Researcher: The target is a galectin-3-like protein from Engraulis encrasicolus, possibly a single domain of it: MGQTINLTAMTPLTPDQTLEVSGIIPAKAKYITLGLGKNMNDLAFYMEVRFEKNELVFNTREDCNWGKEIVKANPFVEGGRFEVRVDYTEHNFVAIINGKETTIPNKKKIYKTEMVLLNCDLILQGFNVKPTH

The starting minibinder is: MAELQTITIKYSWTTTDDDGDEEEAEGEAELEAPPPYELSVTVDDDDPDTLTIIITLYDIDGTVLAKKIITSPKRKKR

Structure prediction before any mutation:
């Protein structure tokens, strides 16, 4: 049985880099959120797993205001593995979830983020920022 | 001299005490390295009393540029 961890990394992530997050989803998990942006109020990429509603949700946040949700089926299972990779270009964020790609528009056309946010019921094992090449 | 990038990792965890109250413990680490670098954060949860967070910055060749090992107490049931 592991300890769940929230993590905020103030580190740049550029289009030439990949974010990787891995861990174990505990029993009774409620939410797993992953965000990329300038700060908590400005997120160019936001992903939330909602276990009660069984949804995977993508959004953006600008000046504390949420945009329109993009809702997909939840691919994650309580007690299962959480394995997510994210990279982006000027045009798209690409989330690779358990080996499957999902492409979400880079609506703000950013080329640098300053913060990675992981707020979650996740038994974190690894969190990595590395060159895609 | 190469320009240094500052990396700050803030971390927290939530546990339930013997009375059922949720508590949050937190910490922070700061590292510096010249880009390009690779950031690695791993969590070692093997010790029943201690959570260990290992933060490492590597260069492109895999050489350690900076490293911090952080130990934080776990919430224990009494």
């Amino acid at each position: 049985m592991g300890q769940t961890i929230n993590l905020t990394a103030m580190t740049p992530l550029t289009p030439d880099q990949t974010l990787e997050v891995s861990g174990i989803i505990p029993a009774k998990a409620k939410y797993i959120t992953l965000g990329l942006g300038k700060n908590m109020n400005d997120l160019a990429f936001y992903m939330e797993v909602r276990f009660e509603k069984n949804e995977l949700v993508f959004n953006t946040r600008e000046d504390c205001n949420w945009g329109k949700e993009i809702v997909k089926a939840n691919p994650f299972v309580e007690g299962g593995r959480f394995e997510v990779r994210v990279d982006y270009t000027e045009h798209n964020f690409v989330a690779i979830i358990n080996g499957k790609e999902t492409t979400i528009p880079n609506k703000k056309k950013i080329y640098k983020t300053e913060m990675v946010l992981l707020n979650c019921d996740l038994i974190l094992q690894g969190f990595n920022v590395k060159p895609t090449h | 001299m190469a320009e240094l990038q500052t990396i700050t990792i803030k971390y927290s965890w939530t546990t339930t005490d013997d009375d059922g109250d949720e508590e949050e413990a937190e910490g922070e680490a700061e590292l510096e390295a010249p880009p390009p670098y690779e950031l690695s954060v791993t969590v070692d949860d093997d010790d029943p009393d201690t959570l260990t967070i290992i933060i490492t910055l590597y260069d492109i060749d895999g050489t350690v540029l900076a490293k911090k090992i952080i130990t934080s107490p776990k919430r224990k049931k009494r």

Modeller: All structures and outcomes here are computed predictions, with nothing measured at the bench.

Researcher: What happens with T6L and E38L? Binder T6 grazes target M10, and E38 rests against target K130 and P131.

Modeller: They are expected to hurt badly, so the starting design remains the baseline. The binder shifts: L6 pairs its backbone with target Q3, L38 moves to target N119, and binder V43 loses its backbone bond to target Q125. Neither change can be blamed individually.

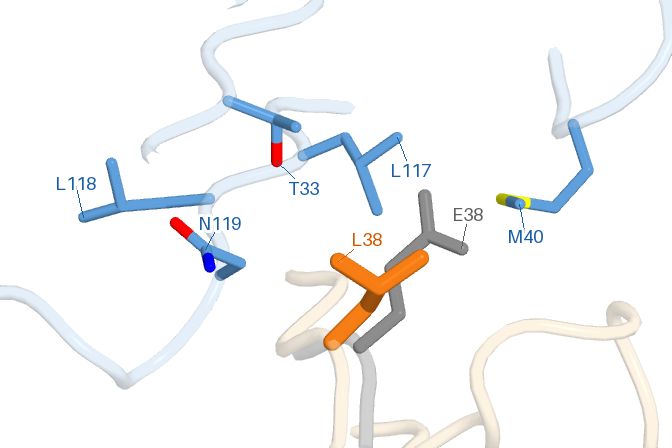
E38L near target L117, L118 and N119, with the old binder laid onto the new pose, the old side chain gray, the new orange and target residues blue. Each close-up shows one of several predicted models, with close polar atoms joined by dashes; the text follows the consensus of the predictions, so the two can differ.

Researcher: And L39N? Binder L39 lies against target T11 and V129, with a backbone hydrogen bond to V129.

Modeller: A large loss is expected, with no reliable placement of the binder. Asparagine is similar in size but polar, so it probably suits this greasy patch poorly.

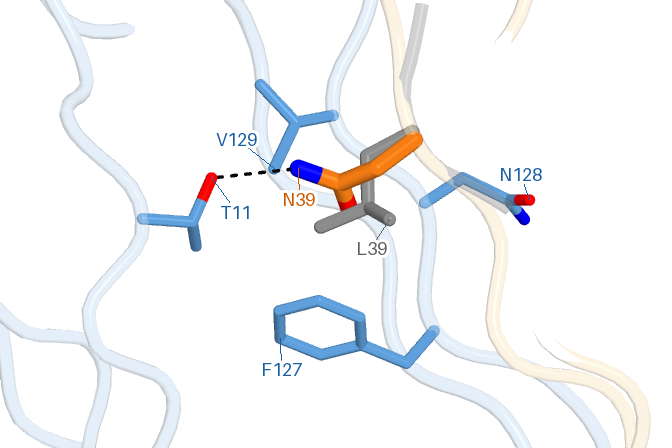
L39N with target T11, F127, N128 and V129.

Researcher: Take E24K, Y37W, L39F and L51M together. Binder E24 brushes target N6, Y37 hydrogen-bonds to target T11, and L51 touches target Q3 and I5.

Modeller: This mutant is expected to hurt greatly. F39 reaches target A9, F127 and V129, but W37 only skims T11, and K24 and M51 find no lasting contact. New backbone bonds near the target's N-terminus apparently cannot offset the losses, which include binder V43's bond to target Q125.

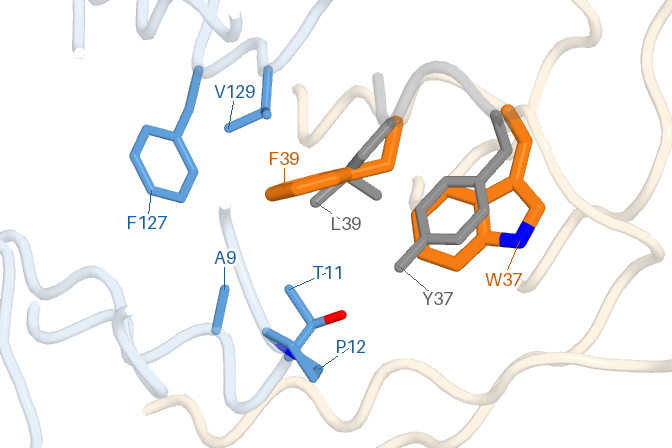
L39F and Y37W with target A9, T11, F127 and V129.

Researcher: What about I7V and T8I? Binder I7 touches target T11, while binder T8 leans on target M10 and pairs with its backbone.

Modeller: The pair is expected to help and becomes the baseline. Both positions keep the same partners, so the contacts don't explain the gain.

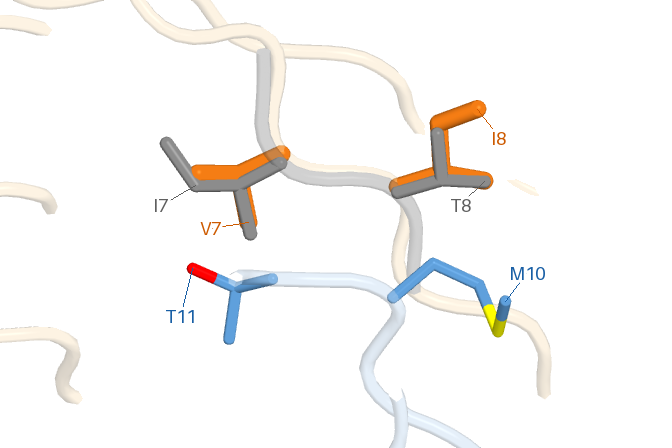
T8I and I7V with target M10 and T11.

Researcher: Suppose we combine S12D, W13V, E38H and S40P. Binder S12 pairs with target N6's backbone, W13 touches target Q3, E38 meets K130 and P131, and S40 hydrogen-bonds to target N128.

Modeller: They are expected to hurt severely, leaving the binding position uncertain. Proline lacks a backbone NH and aspartate forms strands poorly, so both contacting strands may suffer, though no change is isolated.

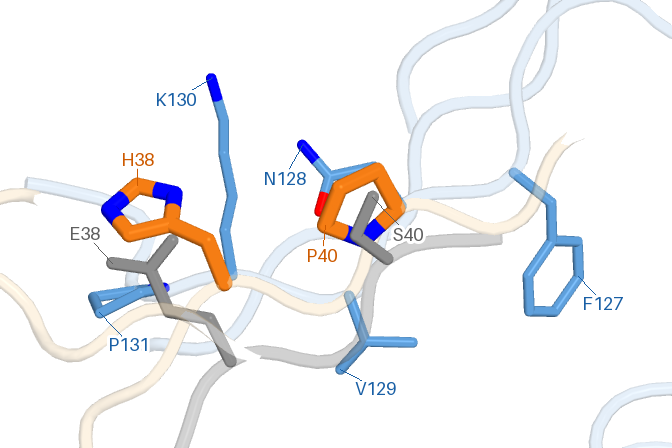
E38H and S40P with target N128, K130 and P131.

Researcher: How about V41R with K74R? Binder V41 sits against target F127 and bonds to its backbone, while K74 just brushes target Q3.

Modeller: Heavy damage is expected, and no dependable pose emerges. A long, charged arginine on the phenylalanine's nonpolar surface is the likelier cause, but K74R can't be excluded.

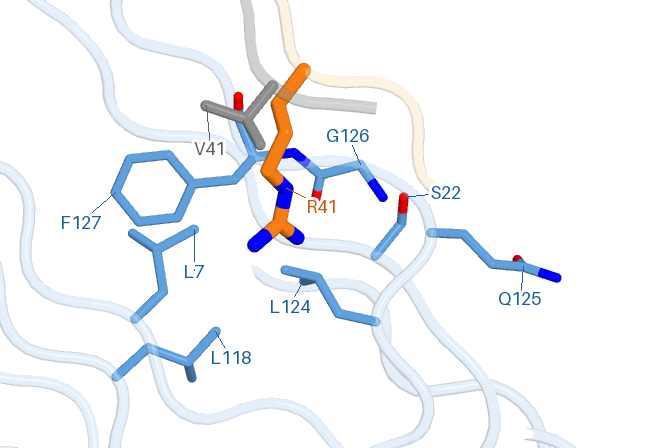
V41R laid onto the earlier design's pose, with target L7, L124 and F127.

Researcher: What does I8T do, restoring the original residue? Binder I8 has side-chain and backbone contact with target M10.

Modeller: Little difference is expected, and the baseline keeps I8. Threonine holds the same contacts, and binder D45 gains packing against target Q3. This suggests I7V supplied most of the earlier gain.

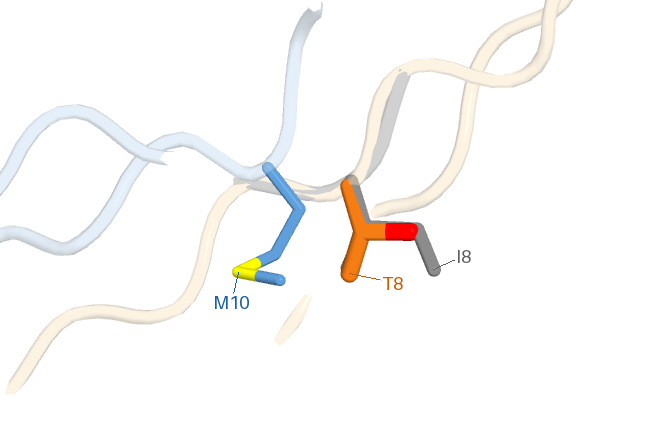
I8T with target M10.

Researcher: Consider T14I, E38P, D45V and L51I. Binder T14's backbone bonds to target Q3, D45 contacts target G2 and Q3, and E38 and L51 have their original partners.

Modeller: The set is expected to hurt a great deal. I14 pairs with target T4 and P38 still meets K130 and P131, but V45 hardly reaches Q3 and I51 loses steady contact. Binder V43's bond to target Q125 also goes, so frayed strand pairing may contribute.

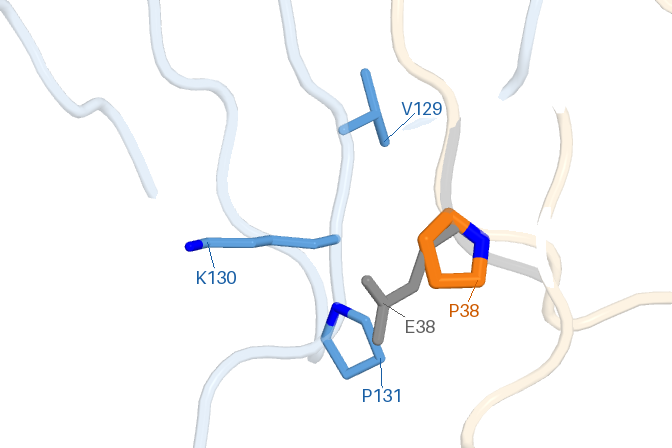
E38P with target V129, K130 and P131.

Researcher: And V7I, Y11F, S12P and W13F? Binder V7 touches target T11, Y11 skims target I5, N6 and L7, S12 pairs with N6, and W13 meets Q3.

Modeller: These are expected to hurt. I7 keeps T11 and F11 stays peripheral, while F13 loses steady contact. P12 touches target N6 without the backbone bond, plausibly because proline has no NH to donate, although the other changes may share the blame.

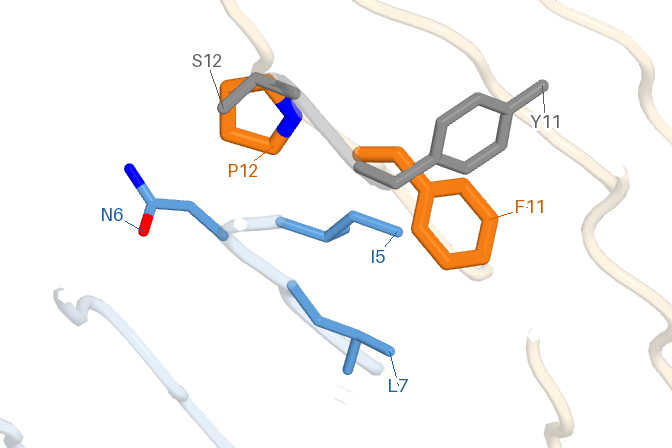
S12P and Y11F with target I5, N6 and L7.

Researcher: What if binder V7, against target T11, gets the single change V7E?

Modeller: It is expected to hurt. Glutamate adds a hydrogen bond to T11, but binder Y37 loses its own, and binder Q5 leaves target P12. The longer, charged side chain may disturb its neighbours.

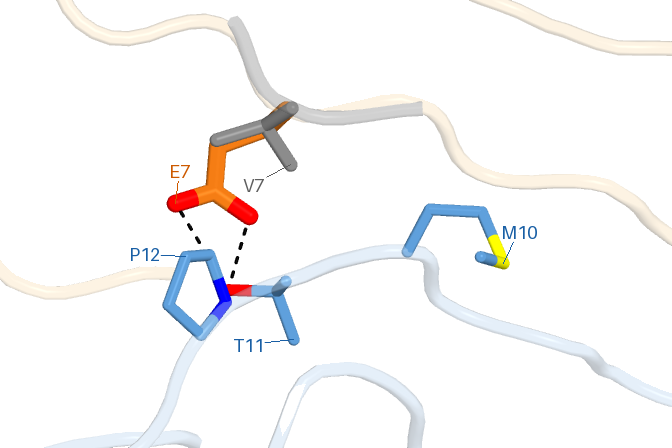
V7E with target M10, T11 and P12.

Researcher: What about E38L alone, where the binder meets target K130 and P131?

Modeller: By itself it is expected to hurt sharply, with no trustworthy pose. Glutamate probably complements the positive charge of K130, which leucine cannot do, although no salt bridge is specifically predicted.

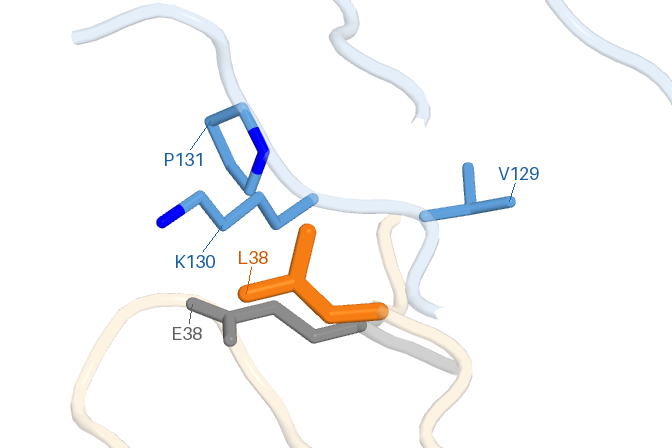
E38L laid onto the earlier design's pose, with target V129, K130 and P131.

Researcher: How does S12Y fare? Binder S12 pairs with the backbone of target N6.

Modeller: This change is expected to help and joins the baseline. Y12 keeps that bond, binder W13 gains a hydrogen bond to target Q3, and binder T14 trades Q3 for bonds with target T4. Some contacts go, including binder V43's with target I5. Tyrosine favors strands, so it may steady the pairing without needing a partner for its ring.

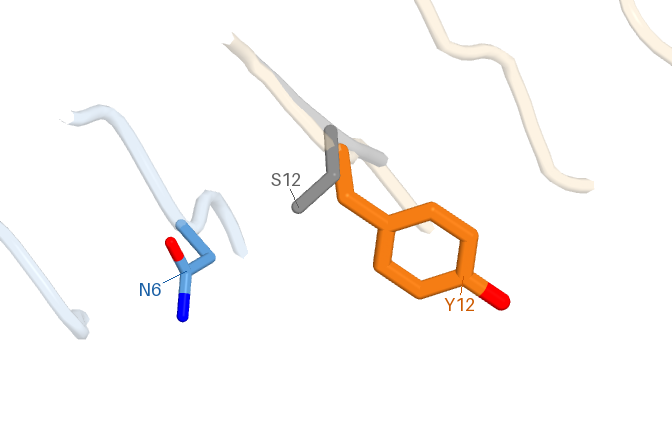
S12Y with target N6.

Researcher: Take T15Y and L39W. Binder T15 bonds to target G2's backbone, and L39 now lies against target F127 and V129.

Modeller: Together they are expected to hurt. Y15 rests on target G2 and Q3, and W39 spreads to A9, T11 and N128. However, binder I9 loses target L7 and binder S40 loses its bond to N128, so the large ring may crowd the interface.

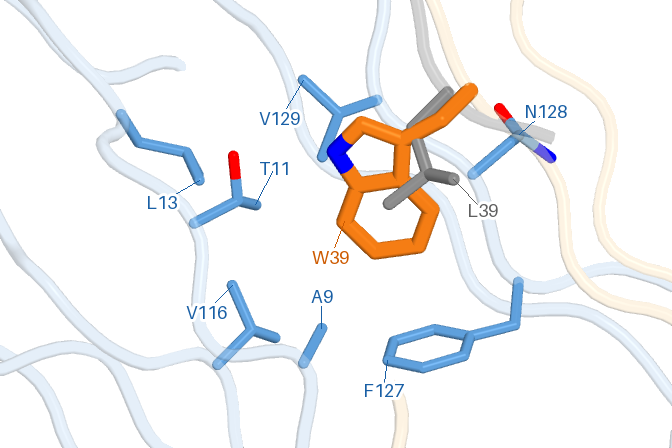
L39W with target A9, T11, F127, N128 and V129.

Researcher: And K10M with D18G? Binder K10 pairs with target T8's backbone, and D18 bonds to target M1's.

Modeller: The expected effect is neutral, so neither is kept. Methionine preserves the pairing and adds packing on T8, while G18 lets go of the target. These contacts may be minor, or they may cancel.

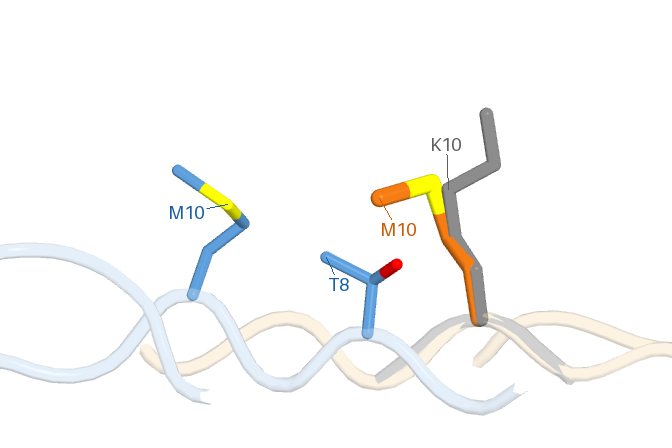
K10M with target T8 and M10.

Researcher: What about K10A, at that same pairing with target T8?

Modeller: It is expected neither to help nor to hurt, and the baseline stands. Alanine retains the backbone bond, suggesting the lysine side chain contributes little.

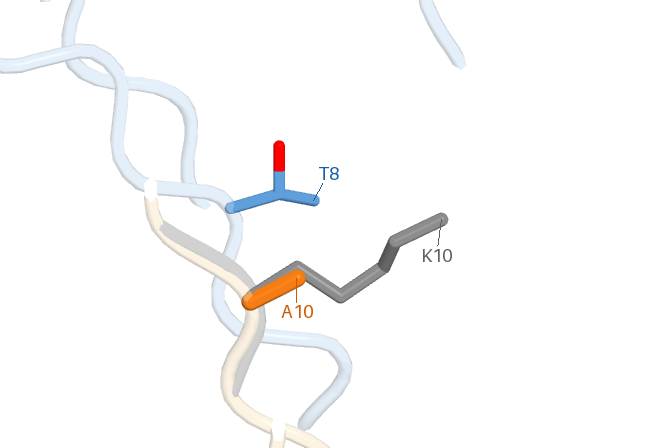
K10A with target T8.

Researcher: Suppose K10A comes with Y37F, I53V and I60L. Binder Y37 hydrogen-bonds to target T11, while I53 and I60 make no regular target contact.

Modeller: This mutant is expected to help, and all four changes enter the baseline. A10 keeps its pairing, F37 gives up the hydrogen bond and grazes target Q17, and V53 still has no steady partner. L60 reaches target P131, and binder Y11 settles against target I5. That nonpolar packing may explain the gain. Since K10A alone is neutral, the other changes probably matter, but they can't be separated.

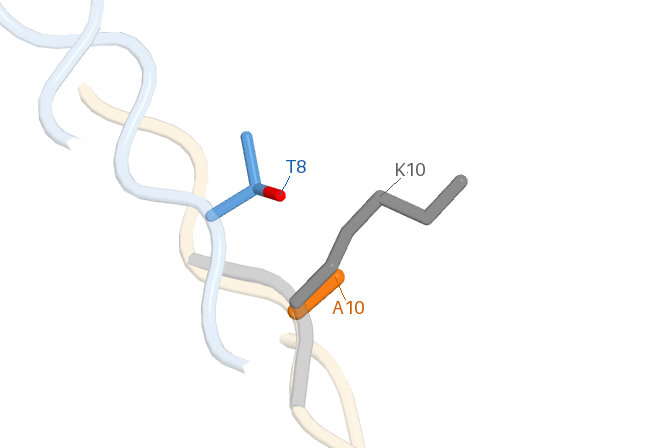
K10A, one change in this mutant, with target T8.

Researcher: What about V7W and L39I? Binder V7 touches target T11, and L39 covers target T11, F127 and V129.

Modeller: They are expected to hurt considerably. W7 stretches across target A9, T11, L13, F127 and V129, while I39 keeps only its backbone bond. Binder Y11 also loses target I5 and L7. Tryptophan seems to invade position 39's space, though isoleucine's different branching could also be responsible.

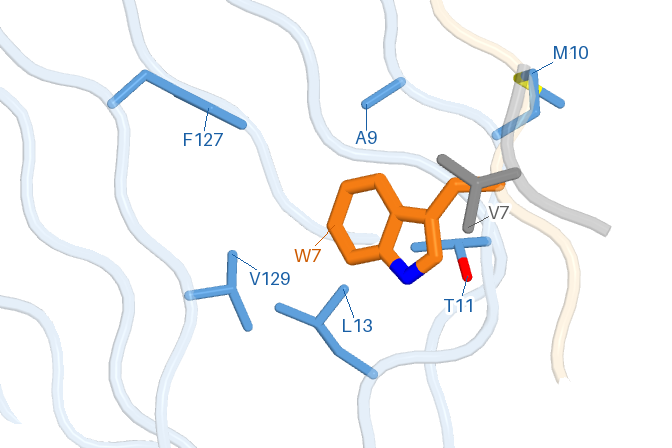
V7W with target A9, T11, L13, F127 and V129.

Researcher: And S40H? Binder S40 hydrogen-bonds to target N128.

Modeller: No appreciable change is expected, so serine stays. Histidine keeps the bond and adds packing on N128, while binder L39 loses target F127, perhaps an even trade.

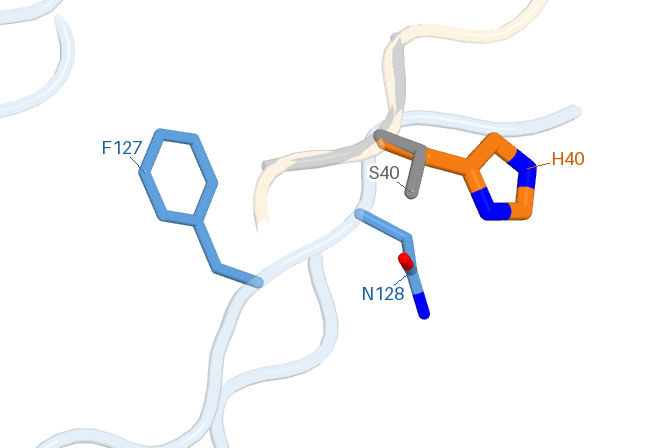
S40H with target F127 and N128.

Researcher: Which design is best overall?

Modeller: The baseline carrying I7V, T8I, K10A, S12Y, Y37F, I53V and I60L. It is predicted to be far better than the start, with a confidently modelled interface: MAELQTVIIAYYWTTTDDDGDEEEAEGEAELEAPPPFELSVTVDDDDPDTLTVIITLYDLDGTVLAKKIITSPKRKKR

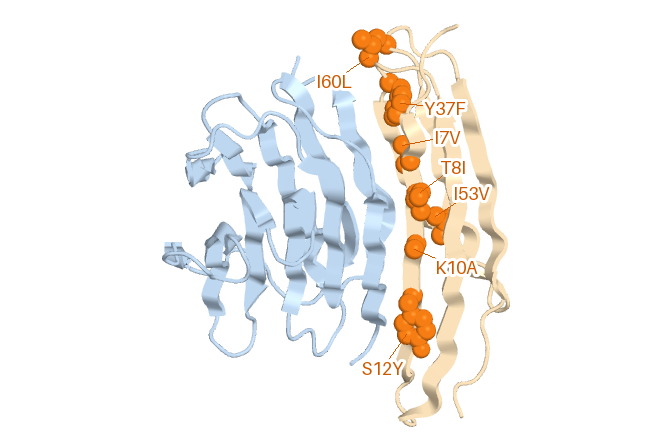
The whole final complex, with the target pale blue, the binder pale orange and side chains that differ from the start as orange spheres.

Researcher: What does this target want from a binder?

Modeller: The predictions favor two binder strands that pair backbone to backbone with the target. Binder positions 8, 10, 12, 14 and 16 run along target M10, T8, N6, T4 and G2, while 39, 41 and 43 follow target V129, F127 and Q125. Position 8 accepts threonine or isoleucine, 10 tolerates lysine, methionine or alanine, and 12 prefers tyrosine to serine.

For packing, they favor a small valine at binder 7 against target T11, with I9 and Y11 over target L7. Moderately sized nonpolar side chains suit the other strand: L39 on target F127 and V129, V41 on F127, and V43 on L124. Binder E38 is best kept beside target K130, and position 40 takes serine or histidine, both of which hydrogen-bond to target N128. Binder L60 against target P131 may add support.

The predictions disfavor glutamate at binder 7, asparagine at 39 and leucine at 38. Mutants with arginine at 41, proline in either contacting strand, or large rings at 7 or 39 also fare poorly, though always alongside other changes. Extra contacts seem to offer little when they disrupt the existing packing or strand pairing.